A minibinder against a bacterial transglutaminase-like domain

The surface covered by this 93-residue minibinder runs from an exposed stretch of target backbone, across the face of a neighboring helix, to a loop rich in aromatic residues. The target is a bacterial transglutaminase-like domain-containing protein. All structures and outcomes described here were computed, and none was measured in an assay.

Target sequence: MYADLKYKDINQVMKYMNLQIYEGVNFAGETFTKMSPEKFFYTMRTLVKYKDDPINTELLMSPETFVNNNYWGVPFTGDCDDFVIFSTAYFIAYNIPCKIVLAGRTKKAPVHIYNLVLDNKKGKFVPFDLTNPFYNYERDEYKYFQKLKINE

Starting binder: GDVSVRLSEDGEKLFILAADGSVRKTIKLPKGFEFLLIKPPPNPEDPDLFVVIVVVFNPDDEDDPDANRPKALEIFVLNVKTEELKHIGRRLN

Predicted complex (target, then binder):
């Protein structure tokens, strides 16, 4: 399922992302087995491939579309928004606390999105960003960060 | 459908379920292998064929820093009529 997102209003973007996340929770829990966040991160890194959205489109894929857009197998191709929608749905499905972070070089123009996930072994929330090759890694190029609550 | 497929939450078992929900078949994996996900039949003309993805981990030591890194993904097709998994591909990590 795709949502055609043409908004620059962050509140509207988050509303559409939350809809896609919420609709995908049952799919994520019924399709994927439960892993710790670190194990899941490195497993998903073997499955995903980063690809920018088509030019001038801001498509938000549901978790089901994300997993199935390569019909015969892997990889699951998408951008940072698609990774967050899927990862968040997975964490909700398995009752793993997480947050969404918007990051940018300026206060008014976020350019990246990723998760924080509770890591029980470390006793804290850590970055979970499938665009990066490492778990618990946050790129040092953004100066402004906004943490967003996931609606219940 | 009349037959469904489900994975155990811990990734150790795959269940083939009859229409009434009873377990018709349980498939287990060797140590170091875990079921990750099952995809519904990608071709609606072949409704008996599911895609099953399995991850391979090092079984030696959970304290190993590489314990959370899969060595490989194994891609199988499950035929729910024959109850057989057929290996169709691998991706190395």
């Amino acid at each position: 399922m795709y949502a055609d997102l043409k908004y620059k209003d962050i509140n509207q973007v988050m509303k559409y992302m939350n809809l896609q996340i919420y609709e995908g929770v049952n799919f994520a829990g019924e399709t994927f087995t439960k892993m710790s966040p670190e194990k899941f991160f490195y497993t998903m890194r073997t499955l995903v491939k980063y690809k920018d959205d088509p030019i001038n489109t801001e498509l938000l894929m549901s978790p089901e579309t994300f997993v199935n857009n390569n019909y015969w197998g892997v990889p699951f191709t998408g951008d940072c928004d698609d990774f967050v929608i899927f990862s968040t749905a997975y964490f909700i499905a398995y009752n793993i606390p997480c947050k969404i972070v918007l990051a940018g070089r300026t206060k008014k123009a976020p350019v990246h999105i990723y998760n924080l996930v509770l890591d029980n072994k470390k006793g804290k929330f850590v970055p979970f960003d499938l665009t990066n090759p490492f778990y618990n890694y946050e790129r040092d190029e953004y100066k402004y960060f906004q943490k967003l609550k996931i609606n219940e | 459908g009349d037959v469904s497929v489900r994975l155990s939450e811990d990734g150790e078992k795959l269940f083939i379920l009859a229409a009434d929900g009873s377990v018709r078949k349980t498939i287990k994996l060797p140590k170091g292998f875990e079921f990750l996900l099952i995809k519904p039949p990608p071709n609606p003309e072949d409704p008996d064929l599911f895609v099953v993805i399995v991850v391979v981990f090092n079984p030696d030591d959970e304290d190993d820093p590489d314990a959370n890194r899969p060595k490989a993904l194994e891609i199988f097709v499950l035929n729910v009529k024959t109850e057989e998994l057929k290996h169709i591909g691998r991706r190395l990590n």

In the starting model, the binder's fourth strand paired with the backbone of target Thr31 and Thr33, while a binder loop lay over the helix bearing Glu38, Lys39, Tyr42 and Thr43. Each mutant was made from the best design so far, the incumbent, and compared with it. Edits always refer to binder residues.

1. Pro42→Met changed a loop residue that rested against target Tyr71 and Trp72. Predicted affinity held about level, and the starting design stayed. The methionine touched target Asn68 and Tyr71, binder Ile88 picked up Trp72, and binder Asn68 lost its hydrogen bond to target Glu38. Gains and losses may have canceled.

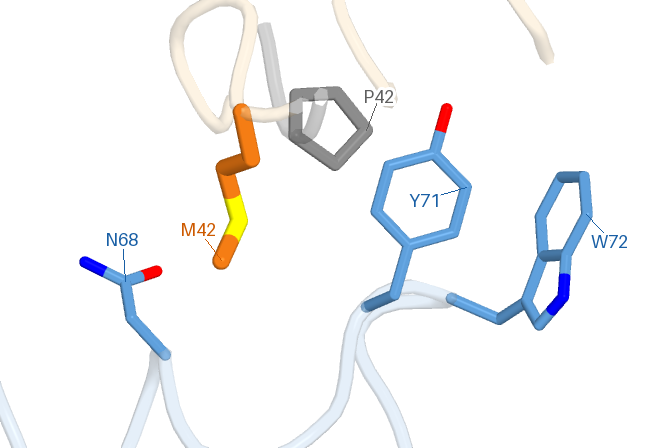
Pro42→Met near target Asn68, Tyr71 and Trp72, with the old side chain gray, the new one orange and target residues blue. These views use one predicted model apiece and draw its polar contacts as dashes; a bond that most other predictions lack is treated as absent in the text.

2. Gly11→Thr added a side chain to a loop position that grazed target Thr33. The calculation strongly disfavored it, and it was dropped. No reliable binding mode emerged. Glycine can adopt backbone angles that β-branched threonine tolerates poorly, so the loop may have depended on that freedom.

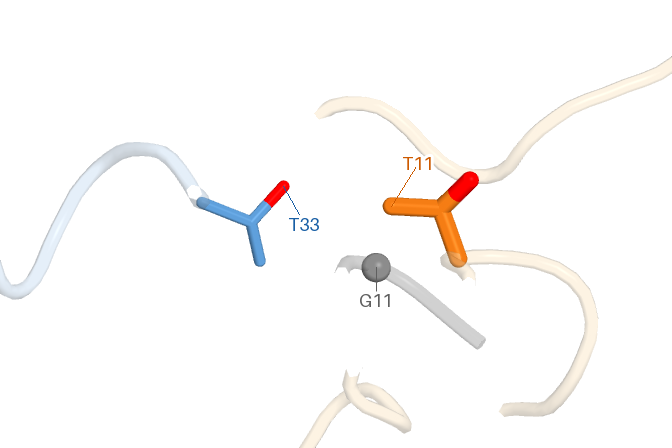
Gly11→Thr beside target Thr33.

3. Glu34→Phe replaced a fourth-strand residue that formed a salt bridge with target Lys39. The calculation was essentially indifferent, and glutamate was retained. The phenylalanine found no lasting partner, and binder Phe57 lost touch with target Met35. The salt bridge apparently contributed little, as is common for ion pairs exposed to water.

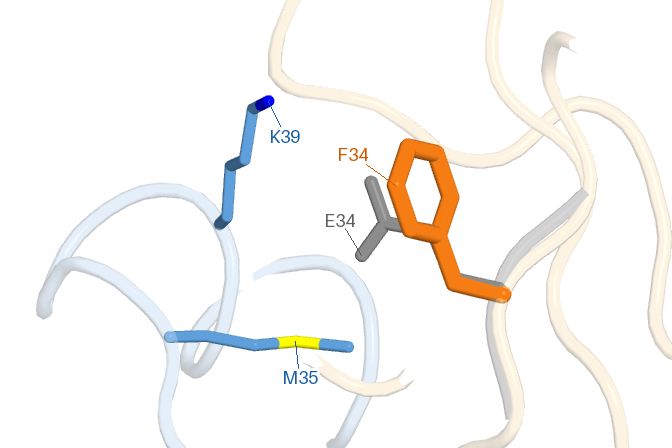
Glu34→Phe with target Met35 and Lys39.

4. Ile53→Tyr + Leu73→Ile altered neighboring strands. Ile53 had only brushed target Leu47 and Val74, while Leu73 lay against Thr46 and Leu47. Predicted affinity rose, making this mutant the incumbent. Tyr53 reached Leu47 and hydrogen-bonded to the backbone of target Gly73, and Ile73 added target Thr43 to the leucine's partners. Binder Leu36 lost Leu47, and Phe57 lost Met35. Fuller coverage of the helix's uncharged face plausibly explained the gain, though the edits were not tested separately.

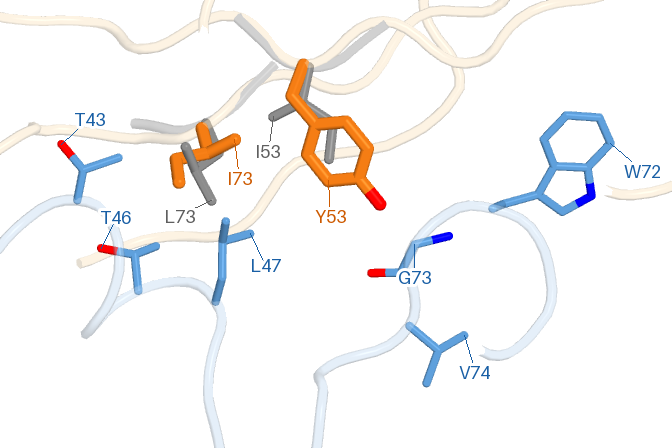
Ile53→Tyr + Leu73→Ile with target Thr43, Thr46, Leu47, Trp72, Gly73 and Val74.

5. Leu36→Ile + Ile73→Met changed two hydrophobic contacts. Leu36 sat against target Phe32, Met35 and Thr43 and bonded to Thr33 through its backbone, and Ile73 spanned Thr43, Thr46 and Leu47. The pair was computed to be unfavorable and was set aside. Ile36 kept the backbone pairing but packed only against Thr43, and Met73 retained only Leu47. New contacts with target Tyr71 and Phe76 evidently did not compensate, suggesting that shape mattered at one or both positions.

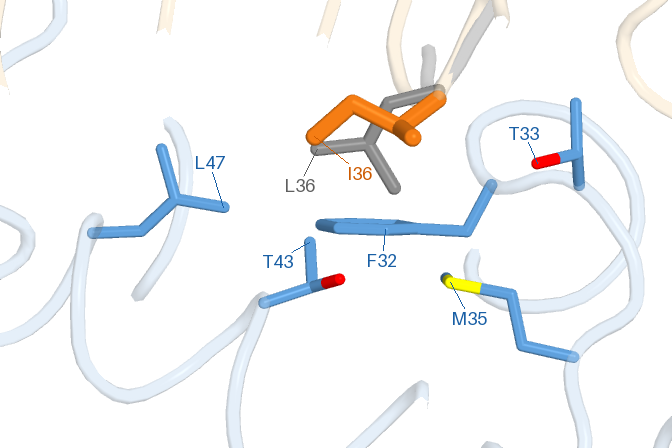
Leu36→Ile with target Phe32, Thr33, Met35, Thr43 and Leu47.

6. Phe35→Leu + Arg69→Asp involved a strand residue whose backbone bonded to target Thr33 and a loop arginine that both leaned on and hydrogen-bonded to Tyr42. Predicted affinity fell sharply, so neither edit was kept. The complex could not be modeled with confidence. A short, negative aspartate would be a poor substitute for arginine against an aromatic ring, but losing Phe35 might equally have unsettled the strand.

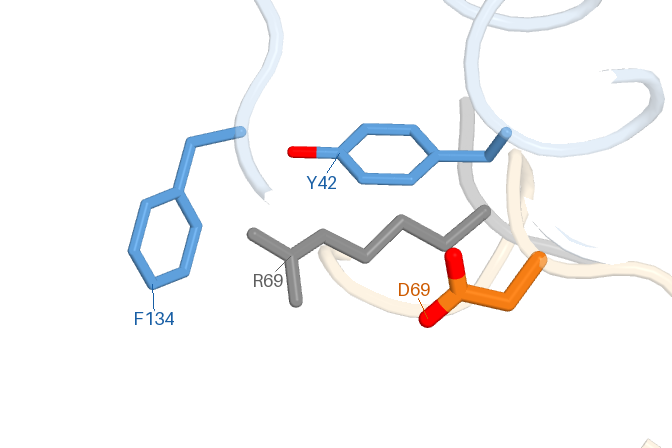
Arg69→Asp near target Tyr42 and Phe134.

7. Tyr53→Met exchanged the ring that contacted target Leu47 and the Gly73 backbone for a flexible chain. It was expected neither to help nor to hurt appreciably, and tyrosine stayed. Methionine settled against target Gly73, Val74 and Phe76, while binder Leu37 also gained Phe76. Nonpolar packing seemed able to stand in for the tyrosine's hydrogen bond.

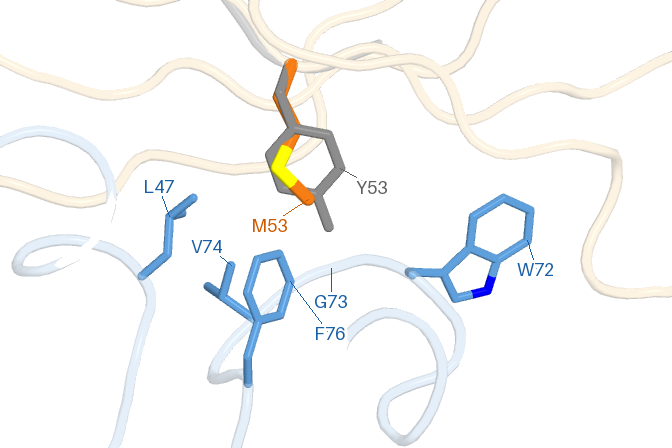
Tyr53→Met with target Leu47, Trp72, Gly73, Val74 and Phe76.

8. Lys39→Leu removed a charge from the fourth strand. The lysine had initially hydrogen-bonded to the backbone of target Val67, Asn70 and Gly73, but in the incumbent it merely rested on Val67. The calculation favored the edit, and it was carried forward. Leucine made only glancing contact with target Thr31, Val67 and Asn68, so added packing did not explain the gain. Perhaps it avoided the cost of partly burying an unpaired charge.

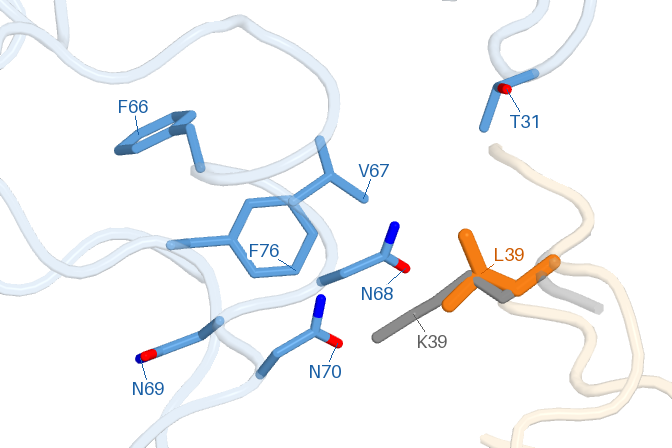
Lys39→Leu among target Thr31, Val67, Asn68, Asn70 and Phe76.

9. Leu36→Ala trimmed the side chain lying against target Phe32, Met35 and Thr43. This was computed to be unfavorable, and leucine remained. The backbone bonds to Thr33 survived, but the side-chain packing vanished, and new hydrogen bonds to target Tyr71 and Leu60 elsewhere did not make up for it. As with Ile36, the likely problem was an underfilled hydrophobic patch.

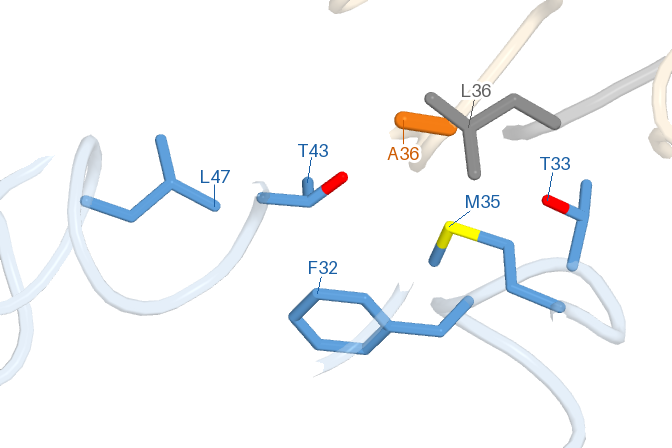
Leu36→Ala with target Phe32, Thr33, Met35, Thr43 and Leu47.

10. Arg69→Asn + Leu92→Pro changed the partner of target Tyr42 and a residue near the binder's C-terminus that skimmed Thr46. Heavily disfavored by the calculation, the mutant was discarded. Asn69 still touched Tyr42 but made no hydrogen bond to it, and Pro92 had no persistent contact. Binder Ile73 also lost Thr46, and binder Asn68 lost its bond to Glu38. The shorter side chain, the proline's backbone constraint, or both could have loosened the fit along the helix.

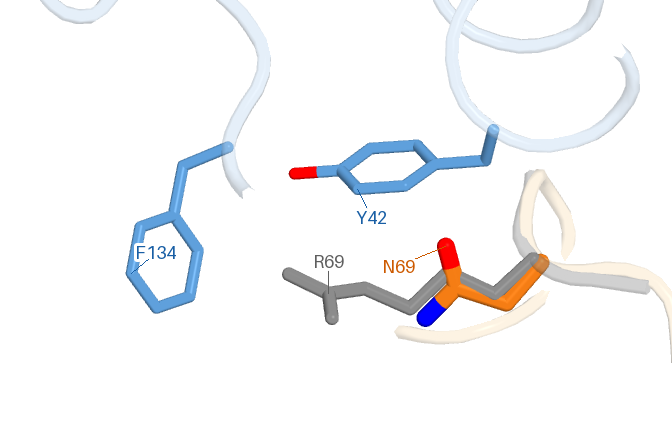
Arg69→Asn near target Tyr42 and Phe134.

11. Ser8→Pro + Leu36→Ala combined an edit to a loop residue just within reach of target Thr33 with the truncation of the leucine covering Phe32, Met35 and Thr43. Predicted affinity fell steeply, and the incumbent stood. Ala36 again kept only its backbone bonds, Pro8 remained marginal to Thr33, and binder Pro70 lost target Thr43. Since the alanine alone had cost less, the proline probably added a penalty, perhaps by straining its loop.

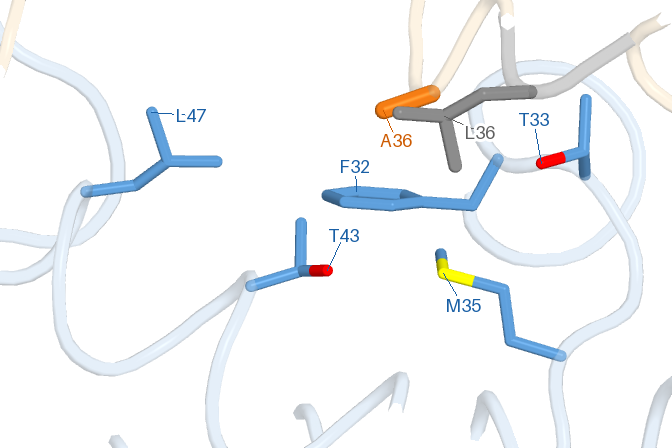
Leu36→Ala, as modeled in this double mutant, with target Phe32, Thr33, Met35, Thr43 and Leu47.

12. Leu37→Val + Ile38→Val shortened two fourth-strand residues. Leu37 contacted target Thr31 and Phe32, and Ile38 paired with the Thr31 backbone. The computed effect was negligible, and the edits were not adopted. Val37 kept the same partners, whereas Val38 only grazed Thr31 and lacked the backbone bond. Valine's preference for strands may have offset that loss.

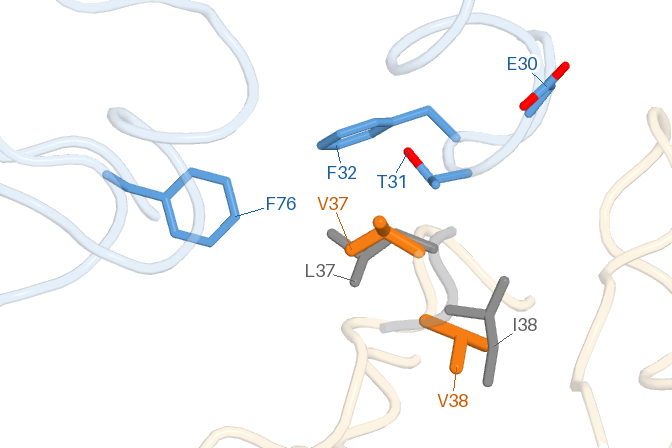
Leu37→Val + Ile38→Val with target Glu30, Thr31, Phe32 and Phe76.

13. Leu39→Phe enlarged the residue in light contact with target Thr31, Val67 and Asn68. The edit was expected to hurt, so leucine was kept. Phenylalanine did pack against target Tyr71 and Phe76, so the contacts alone did not explain the decline. The position may suit a modest uncharged side chain better than either a charge or a rigid ring.

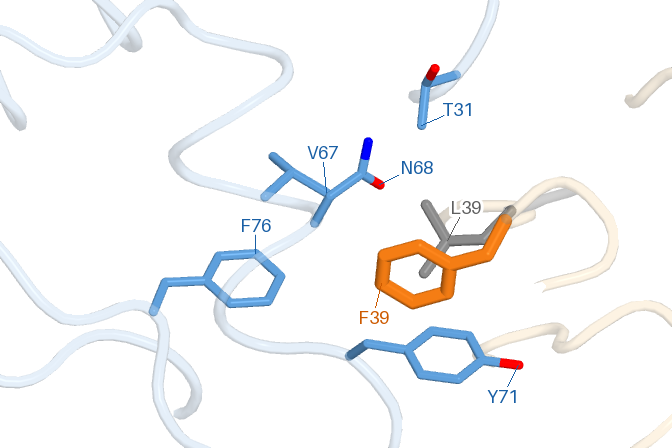
Leu39→Phe with target Thr31, Val67, Asn68, Tyr71 and Phe76.

14. Val77→Ala + Leu92→Ala reduced a sixth-strand residue with no regular target contact and the leucine at the fringe of target Thr46. The pair was computed to be favorable and became the incumbent. Ala77 remained out of contact and Ala92 still just reached Thr46, leaving the gain unexplained at the interface. An effect on the binder's own fold was possible, through either edit.

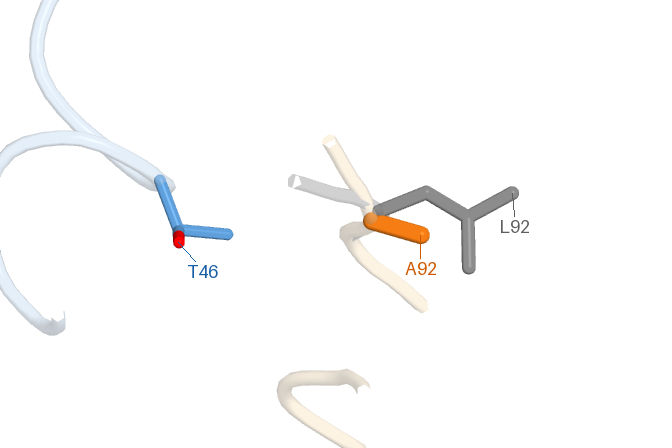
Leu92→Ala beside target Thr46.

15. Asn68→Glu + Pro70→Gln altered the binder loop over the helix, where Asn68 met target Glu38 and Lys39 and Pro70 met Tyr42 and Thr43. The calculation was strongly against this mutant, and the incumbent was unchanged. No dependable complex was predicted. Glutamate may have been repelled by target Glu38, and removing proline may have cost both rigidity and packing.

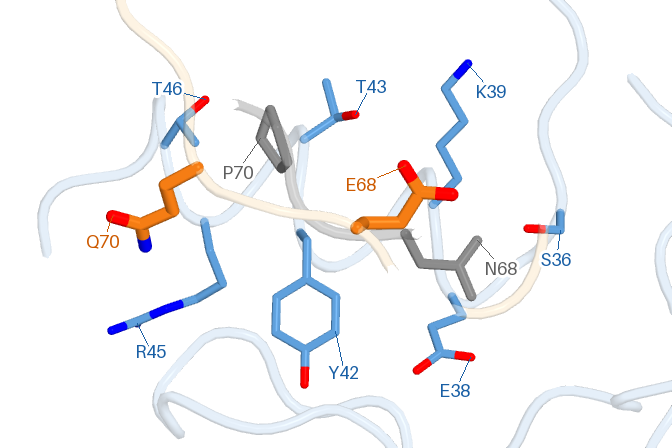
Asn68→Glu + Pro70→Gln with target Glu38, Lys39, Tyr42, Thr43, Arg45 and Thr46.

The best design overall was mutant 14, carrying Lys39→Leu + Ile53→Tyr + Leu73→Ile + Val77→Ala + Leu92→Ala. The calculation favored it far above the start and modeled its interface confidently. In that model, Tyr53 lay against target Leu47 and Phe76, without the earlier Gly73 hydrogen bond.

Final binder: GDVSVRLSEDGEKLFILAADGSVRKTIKLPKGFEFLLILPPPNPEDPDLFVVYVVVFNPDDEDDPDANRPKAIEIFALNVKTEELKHIGRRAN

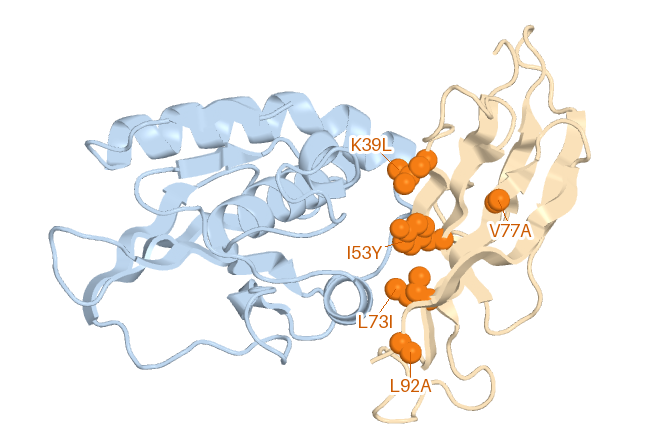
The final complex, with the target pale blue, the binder pale orange and side chains that differ from the start as orange spheres.

For this target, the predictions favored a strand paired with the backbone around Thr33, with leucine at binder position 36 covering target Phe32, Met35 and Thr43. They also favored nonpolar coverage of target Thr43, Thr46, Leu47 and Phe76, supplied by Ile73 together with tyrosine or methionine at binder position 53. At binder position 39, leucine was preferred to lysine or phenylalanine. The binder's Asn68–Arg69–Pro70 loop over target Tyr42 appeared worth preserving, although that evidence came entirely from double mutants.

Binder positions 34, 37, 38 and 42 tolerated the substitutions tried, and alanines at 77 and 92 were favored as a pair. The predictions argued against shrinking Leu36, putting threonine in place of Gly11 and, less certainly, introducing proline at binder position 8 or 92. Extra contacts with target Tyr71 never came with a predicted gain.